Mutations in a minibinder against a bacterial nucleotide modification associated domain-containing protein

The target was a nucleotide modification associated domain-containing protein from bacteria.

Target sequence: MKKINEDKMTFMQDILGIQTDMGVEMLRAACECVQLFDTKQLDYGSSNIALGGEMGIAVRLQDKVSRMRNLLLKELKGDANVNHESLEDTFKDAANYGMIGLILKRGLWK

Starting binder: NEKLEFLKQLLEILKQQFKQFKELYEQIKDDPKYEYIAFYMPFFLFSLRIVIDMLEDDVEEEEKKQ

Structure prediction before any mutation:
């Protein structure tokens, strides 16, 4: 994963009119999610993720979130060797499903 | 009718998942050990809320057909 250059982050904050510390952290997380999305788009393309439209996205998200909860609970208990990078990527991937839903609702998913 | 019941069931599952993750976030948000995951949770929860809202619209539209 590539880190976002701080000068570029400042530029985006200024353009978007972000005024809060939490808004900055939200932007950082969103940028990392987009990076993961773009990487997966290169690997897998668009075809299967849109199957079933908004309902299909919701079903896939439900399944992903169920797995995420199990992994996070294991991490909180200290019972398993949860790979932190894999857990981070799982959260990013799940967040991207909501954004894909918006793209689908706009009719722009190809 | 079957479509409406499926949508309602899926919506309820997602709402429960949202509540569960919101509670988990509150549990870990100030713990430095979990900063690496808590960093993404607000954006994830925002995204999950979007899907919930879309399904609520879909349920409402389907109910108008019934």
């Amino acid at each position: 994963m590539k880190k976002i250059n701080e000068d570029k982050m400042t530029f985006m904050q200024d353009i978007l009119g972000i005024q809060t510390d939490m808004g900055v952290e939200m932007l950082r997380a969103a940028c990392e999610c987009v990076q993961l999305f773009d990487t997966k788009q290169l690997d897998y393309g668009s075809s299967n993720i849109a199957l079933g439209g908004e309902m299909g996205i919701a079903v896939r998200l439900q399944d992903k979130v169920s797995r995420m909860r199990n992994l996070l609970l294991k991490e909180l208990k200290g019972d398993a060797n949860v790979n932190h990078e894999s857990l981070e990527d799982t959260f990013k991937d799940a967040a991207n499903y909501g954004m894909i839903g918006l793209i689908l609702k706009r009719g722009l998913w190809k | 009718n079957e479509k409406l019941e499926f949508l309602k069931q899926l919506l309820e599952i997602l709402k429960q998942q949202f509540k569960q993750f919101k509670e988990l976030y509150e549990q870990i948000k100030d713990d430095p050990k979990y900063e690496y995951i808590a960093f993404y949770m607000p954006f994830f929860l925002f995204s999950l809320r979007i899907v919930i809202d879309m399904l609520e619209d879909d349920v409402e539209e389907e109910e108008k057909k019934q």

All structures and outcomes here were computed, and none was measured experimentally.

Design 1 carried L10K, L14Y and F39L. Binder L10 had rested on target A58, V59 and Q62, L14 on target Q62, and F39 on target R28 and A29. Predicted verdict: a greatly impaired binder. No reliable pose emerged, possibly because lysine brought charge onto a largely nonpolar patch.

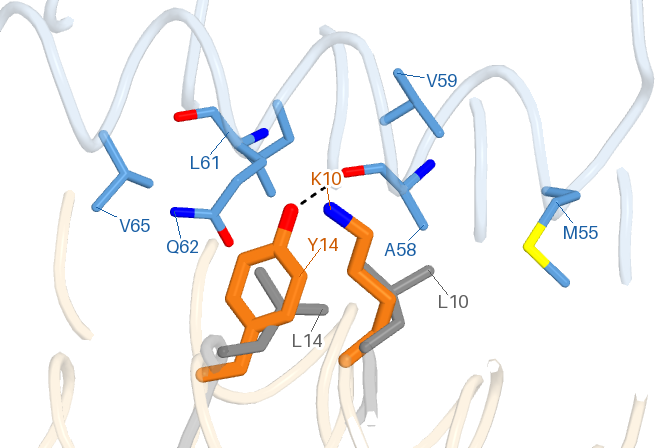
L10K and L14Y near target A58, V59 and Q62, with old side chains gray, new ones orange and target residues blue. The close-ups each come from a single predicted structure, whose polar contacts are dashed; the text counts only contacts that most of the models share.

Design 2 paired Y40V and F44L in the binder's second helix. Y40 had hydrogen-bonded to target E32, while F44 lay against target V65, M68, F91, A94 and A95. The pair disfavored predicted binding. V40 touched only target F91, and L44 only target M68 and F91, suggesting that the smaller side chains underfilled the interface.

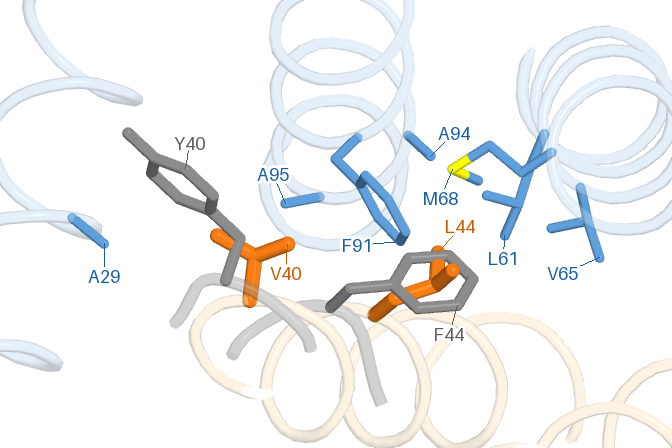
Y40V and F44L beside target A29, V65, M68 and F91.

Design 3 combined Y25F and Y34H. Binder Y25 had grazed target M22, and loop residue Y34 had leaned on target E75 and L76. On a quick pass, the pair seemed to hurt predicted binding badly. The binder could not be placed reliably, leaving the cause open.

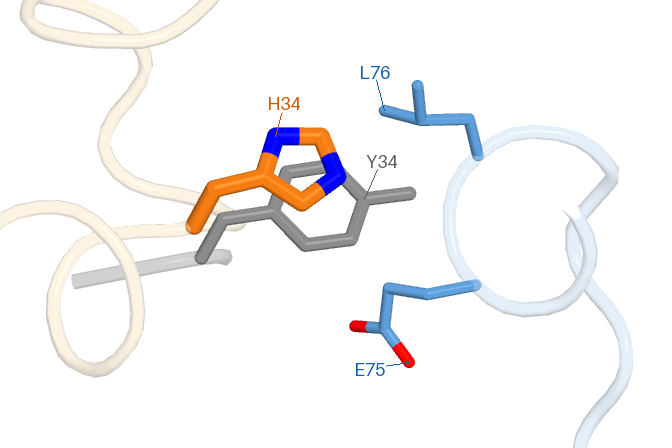
Y34H beside target E75 and L76.

Design 4 introduced Y36M and F43M. Binder Y36 had hydrogen-bonded to target E75 and H84, and F43 had nestled among target M26, A30, C33, A95 and M99. When both entered the running best, modelled binding weakened sharply. M36 still touched target H84, but M43 only brushed target A29. Vacating that hydrophobic pocket may have hurt, though neither mutation was isolated.

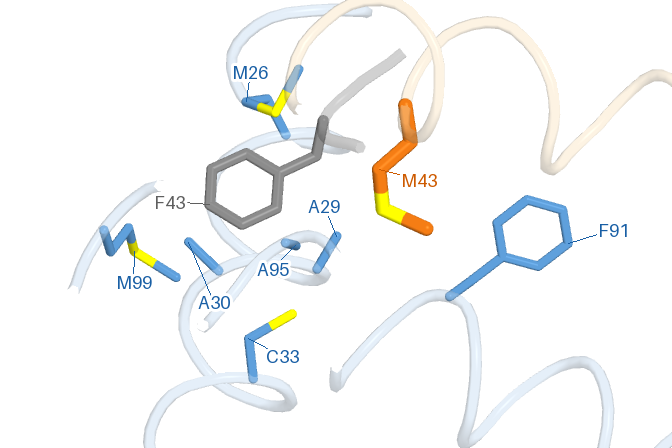
F43M among target M26, A29, C33, A95 and M99.

Design 5 carried F21Y, Y25F and I37V. Binder F21 had contacted target V65, M68, R69 and F91, Y25 had skimmed target M22, and I37 had met target L87 and F91. The variant gave a large predicted affinity loss. Its pose was unresolved, so burial of the new tyrosine hydroxyl was only a possible cause.

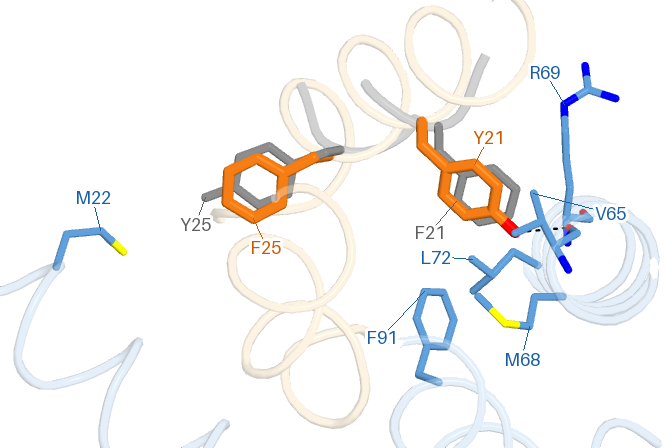
F21Y and Y25F near target M22, V65, M68 and F91.

Design 6 combined F6Y, F21Y and L24M along the binder's first helix. F6 had covered target M55 and V59, F21 the patch around target M68, and L24 target L72. The set strongly disfavored computed binding and yielded no dependable pose. Sharing F21Y with design 5 made that mutation a suspect, without isolating it.

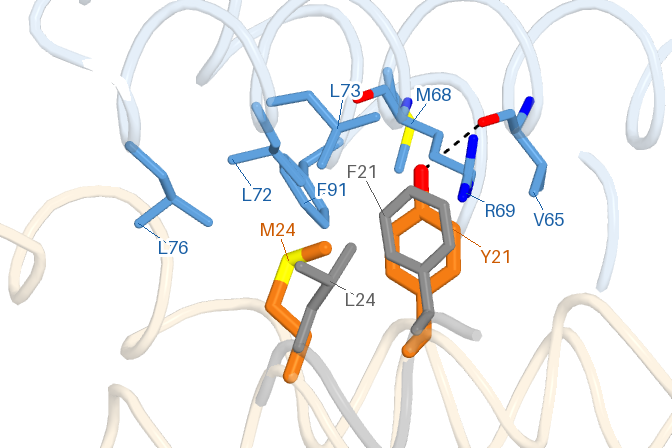
F21Y and L24M near target M68, R69, L72 and F91.

Design 7 made the single mutation P42I, at a second-helix proline that had scarcely reached target M26. A quick pass predicted much poorer binding. No trustworthy pose remained, and so faint a contact did not explain the loss. The proline may have set a local helix shape needed for the fit.

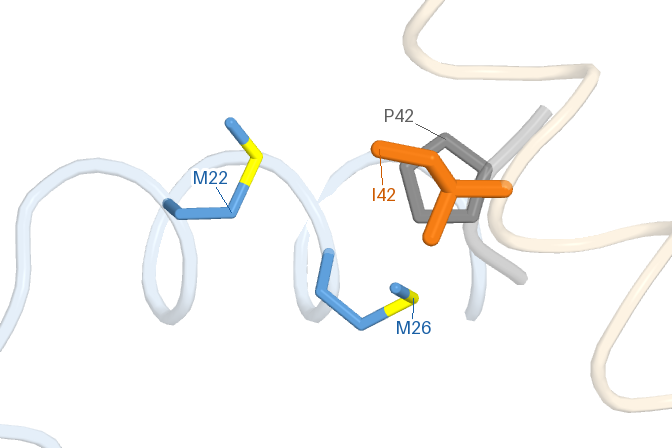
P42I beside target M22 and M26.

Design 8 carried Q17A, L24F and D57L. Binder Q17 had hydrogen-bonded to the backbone of target Q62, L24 had touched target L72, and D57 had grazed target K105. With these in the running best, predicted binding weakened. F24 additionally reached target L76, but A17 hardly met the target and L57 had no stable partner. Losing the polar contact at binder position 17 may have contributed.

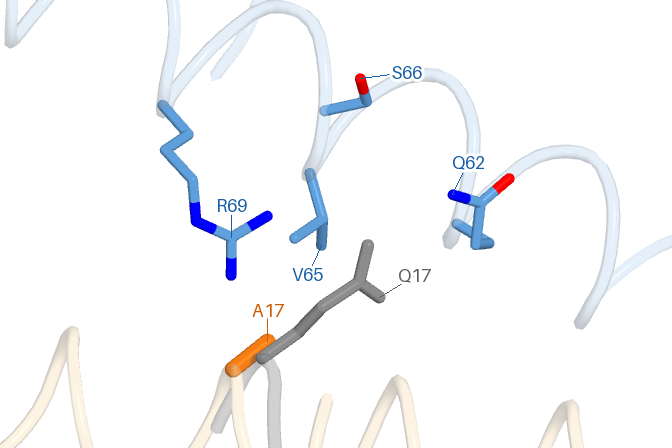
Q17A near target Q62, V65 and R69.

Design 9 paired L10I and L14D. Both binder leucines had touched target Q62, with L10 also on target A58 and V59. The variant showed a steep loss in predicted affinity. No pose was convincing; burying aspartate in place of leucine could have been costly.

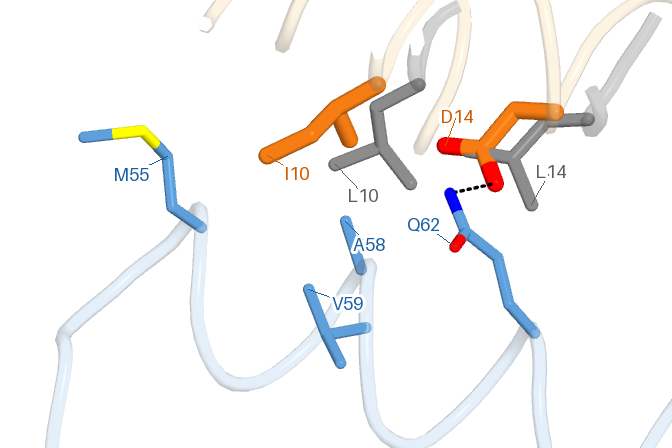
L10I and L14D near target A58, V59 and Q62.

Design 10 introduced Q17D and Y25N. Binder Q17 had engaged target Q62 and V65, while Y25 had brushed target M22. Predicted verdict: an improved binder, which replaced the starting sequence as the running best. D17 stayed against target V65 and formed a salt bridge with target R69, whereas N25 made no lasting contact. The charge pair seemed the likelier reason, although the mutations were not separated.

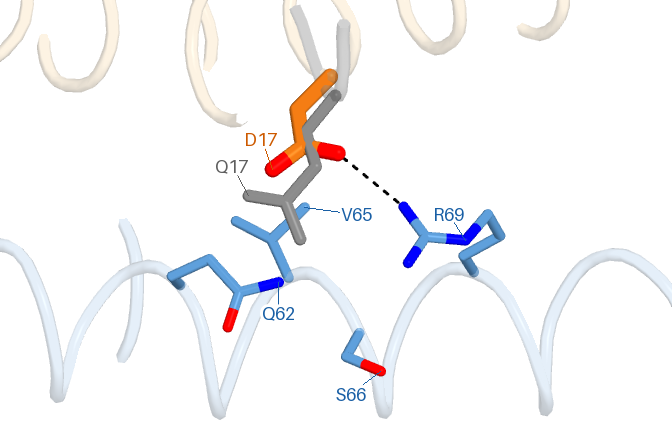
Q17D beside target Q62, V65 and R69.

Design 11 combined Y36E, F44W and L55I. Binder Y36 had hydrogen-bonded to target H84, F44 had sat among target V65, M68, F91 and A94, and L55 on target A58. Together they heavily disfavored modelled binding. No reliable complex emerged. Tryptophan may have been too bulky, or glutamate repelled by target E88.

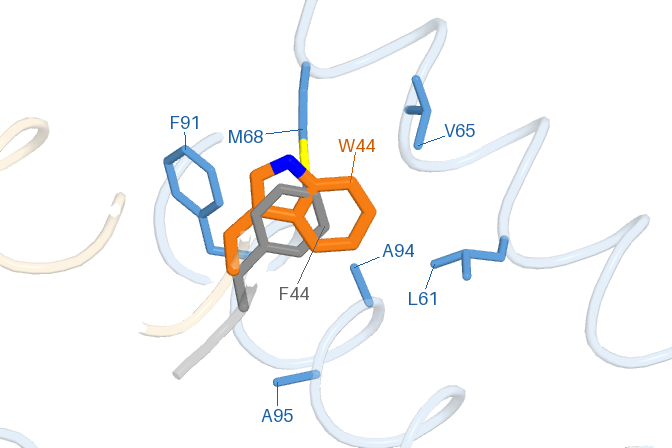
F44W among target V65, M68, F91 and A94.

Design 12 tried Y36K alone, replacing the tyrosine bonded to target H84. On a quick pass, the prediction seemed binding-neutral, and the running best stayed. K36 lay against target E88, and binder K33 gained a salt bridge with target E75, perhaps offsetting the lost hydrogen bonds.

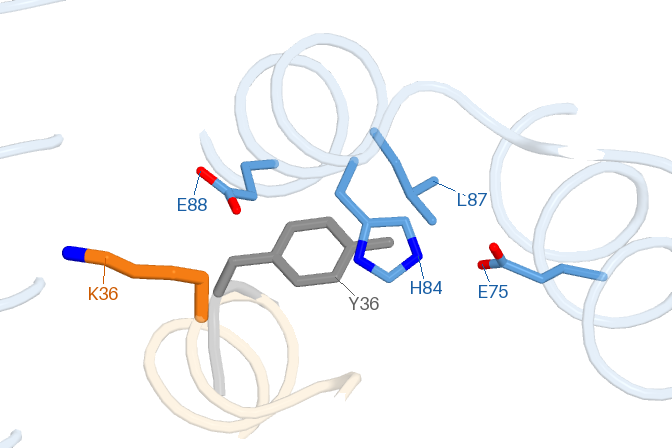
Y36K near target E75, H84 and E88.

Design 13 carried F6M, Y36K and F43L. Binder F6 had touched target M55 and V59, Y36 target H84, and F43 the pocket around target C33. When these were introduced, predicted binding improved, and all three were kept. M6 retained target M55, K36 met target E88, and binder K33 again paired with target E75. L43 contacted target M26, A29, A30, C33 and A95, apparently fitting where methionine had not. Since Y36K alone was neutral, the gain probably involved one or both of the others.

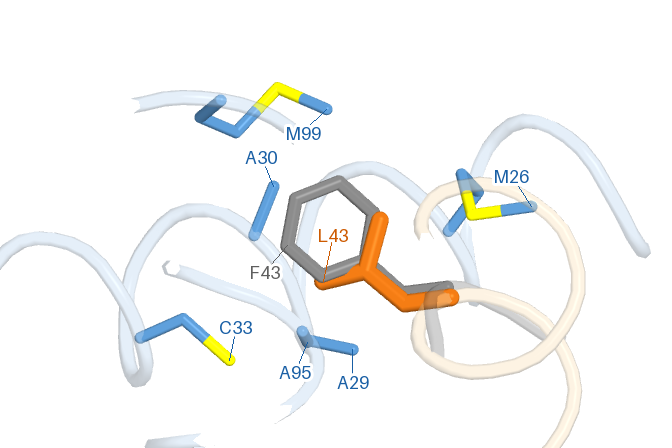
F43L among target M26, A29, A30, C33 and A95.

Design 14 made F39I, where the binder's ring had rested on target R28 and A29. The variant came out at predicted affinity parity and was not kept. I39 only skimmed target E25 and A29, suggesting that the ring's packing had added little.

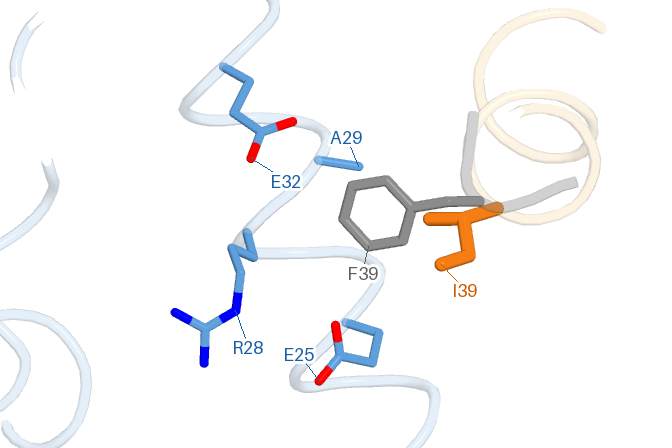
F39I near target E25, R28 and A29.

Design 15 made Y40L. The binder's tyrosine had touched target A29 and E88 and hydrogen-bonded to target E32 and K92. Predicted verdict: an improved binder, and the new running best. L40 settled against target E88, F91 and K92, while binder K36 gained a salt bridge with target E32 despite nearing the like-charged target K92. Leucine probably supplied useful nonpolar packing, reaching further than the valine that accompanied F44L in design 2.

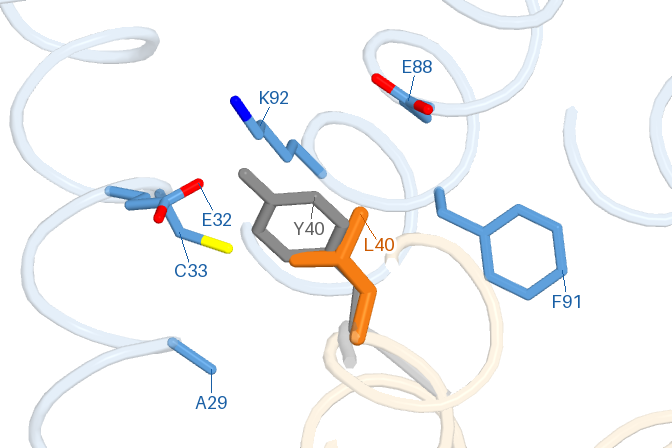
Y40L near target E32, E88, F91 and K92.

Design 16 combined K3N, F21G and K33T. Binder K3 had grazed target M55, F21 had covered target V65, M68, R69 and F91, and K33 had engaged target E75 and H84. The set was predicted to disfavor binding severely. No credible pose resulted. Losing the ring, losing the salt bridge or loosening the helix with glycine could each have contributed.

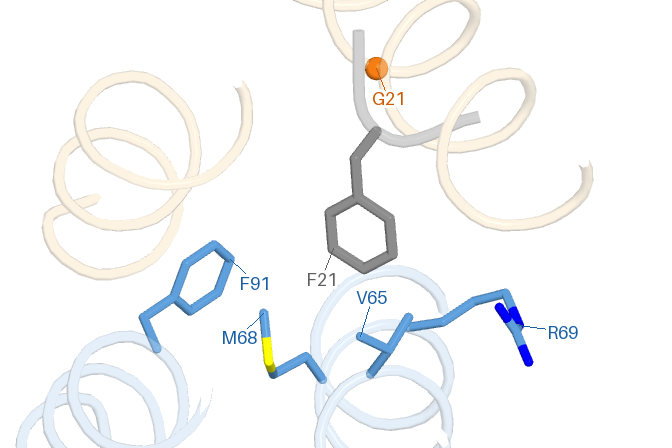
F21G laid onto the earlier design's pose, beside target V65, M68, R69 and F91.

The overall best was design 15, carrying F6M, Q17D, Y25N, Y36K, Y40L and F43L. It was predicted to bind far better than the start, with a confidently modelled interface.

Final binder: NEKLEMLKQLLEILKQDFKQFKELNEQIKDDPKYEKIAFLMPLFLFSLRIVIDMLEDDVEEEEKKQ

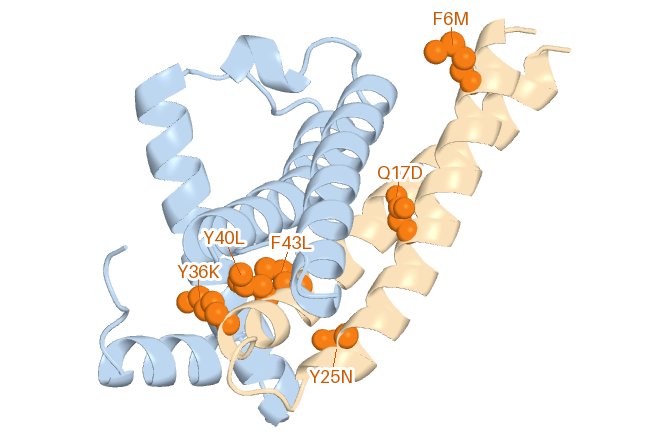
The whole final complex, with the target pale blue, the binder pale orange and side chains differing from the start as orange spheres.

Against this target, the predictions favored a closely fitted hydrophobic face across two helices. Binder F21 and F44 covered target V65, M68 and F91, binder L10 and L14 lay around target Q62, and leucine or phenylalanine at binder position 43 filled the pocket near target C33. Leucine at binder position 40 was the only gain shown in isolation. At the edges, the favored designs paired opposite charges: binder D17 with target R69, binder K33 with target E75, and binder K36 with target E32. Binder positions 36 and 39 tolerated some change.

The predictions argued against isoleucine in place of binder P42. Less certainly, because the mutations came in groups, they also disfavored charge at binder positions 10 and 14, tyrosine or glycine at 21, histidine at 34, methionine at 43, and either leucine or tryptophan at 44.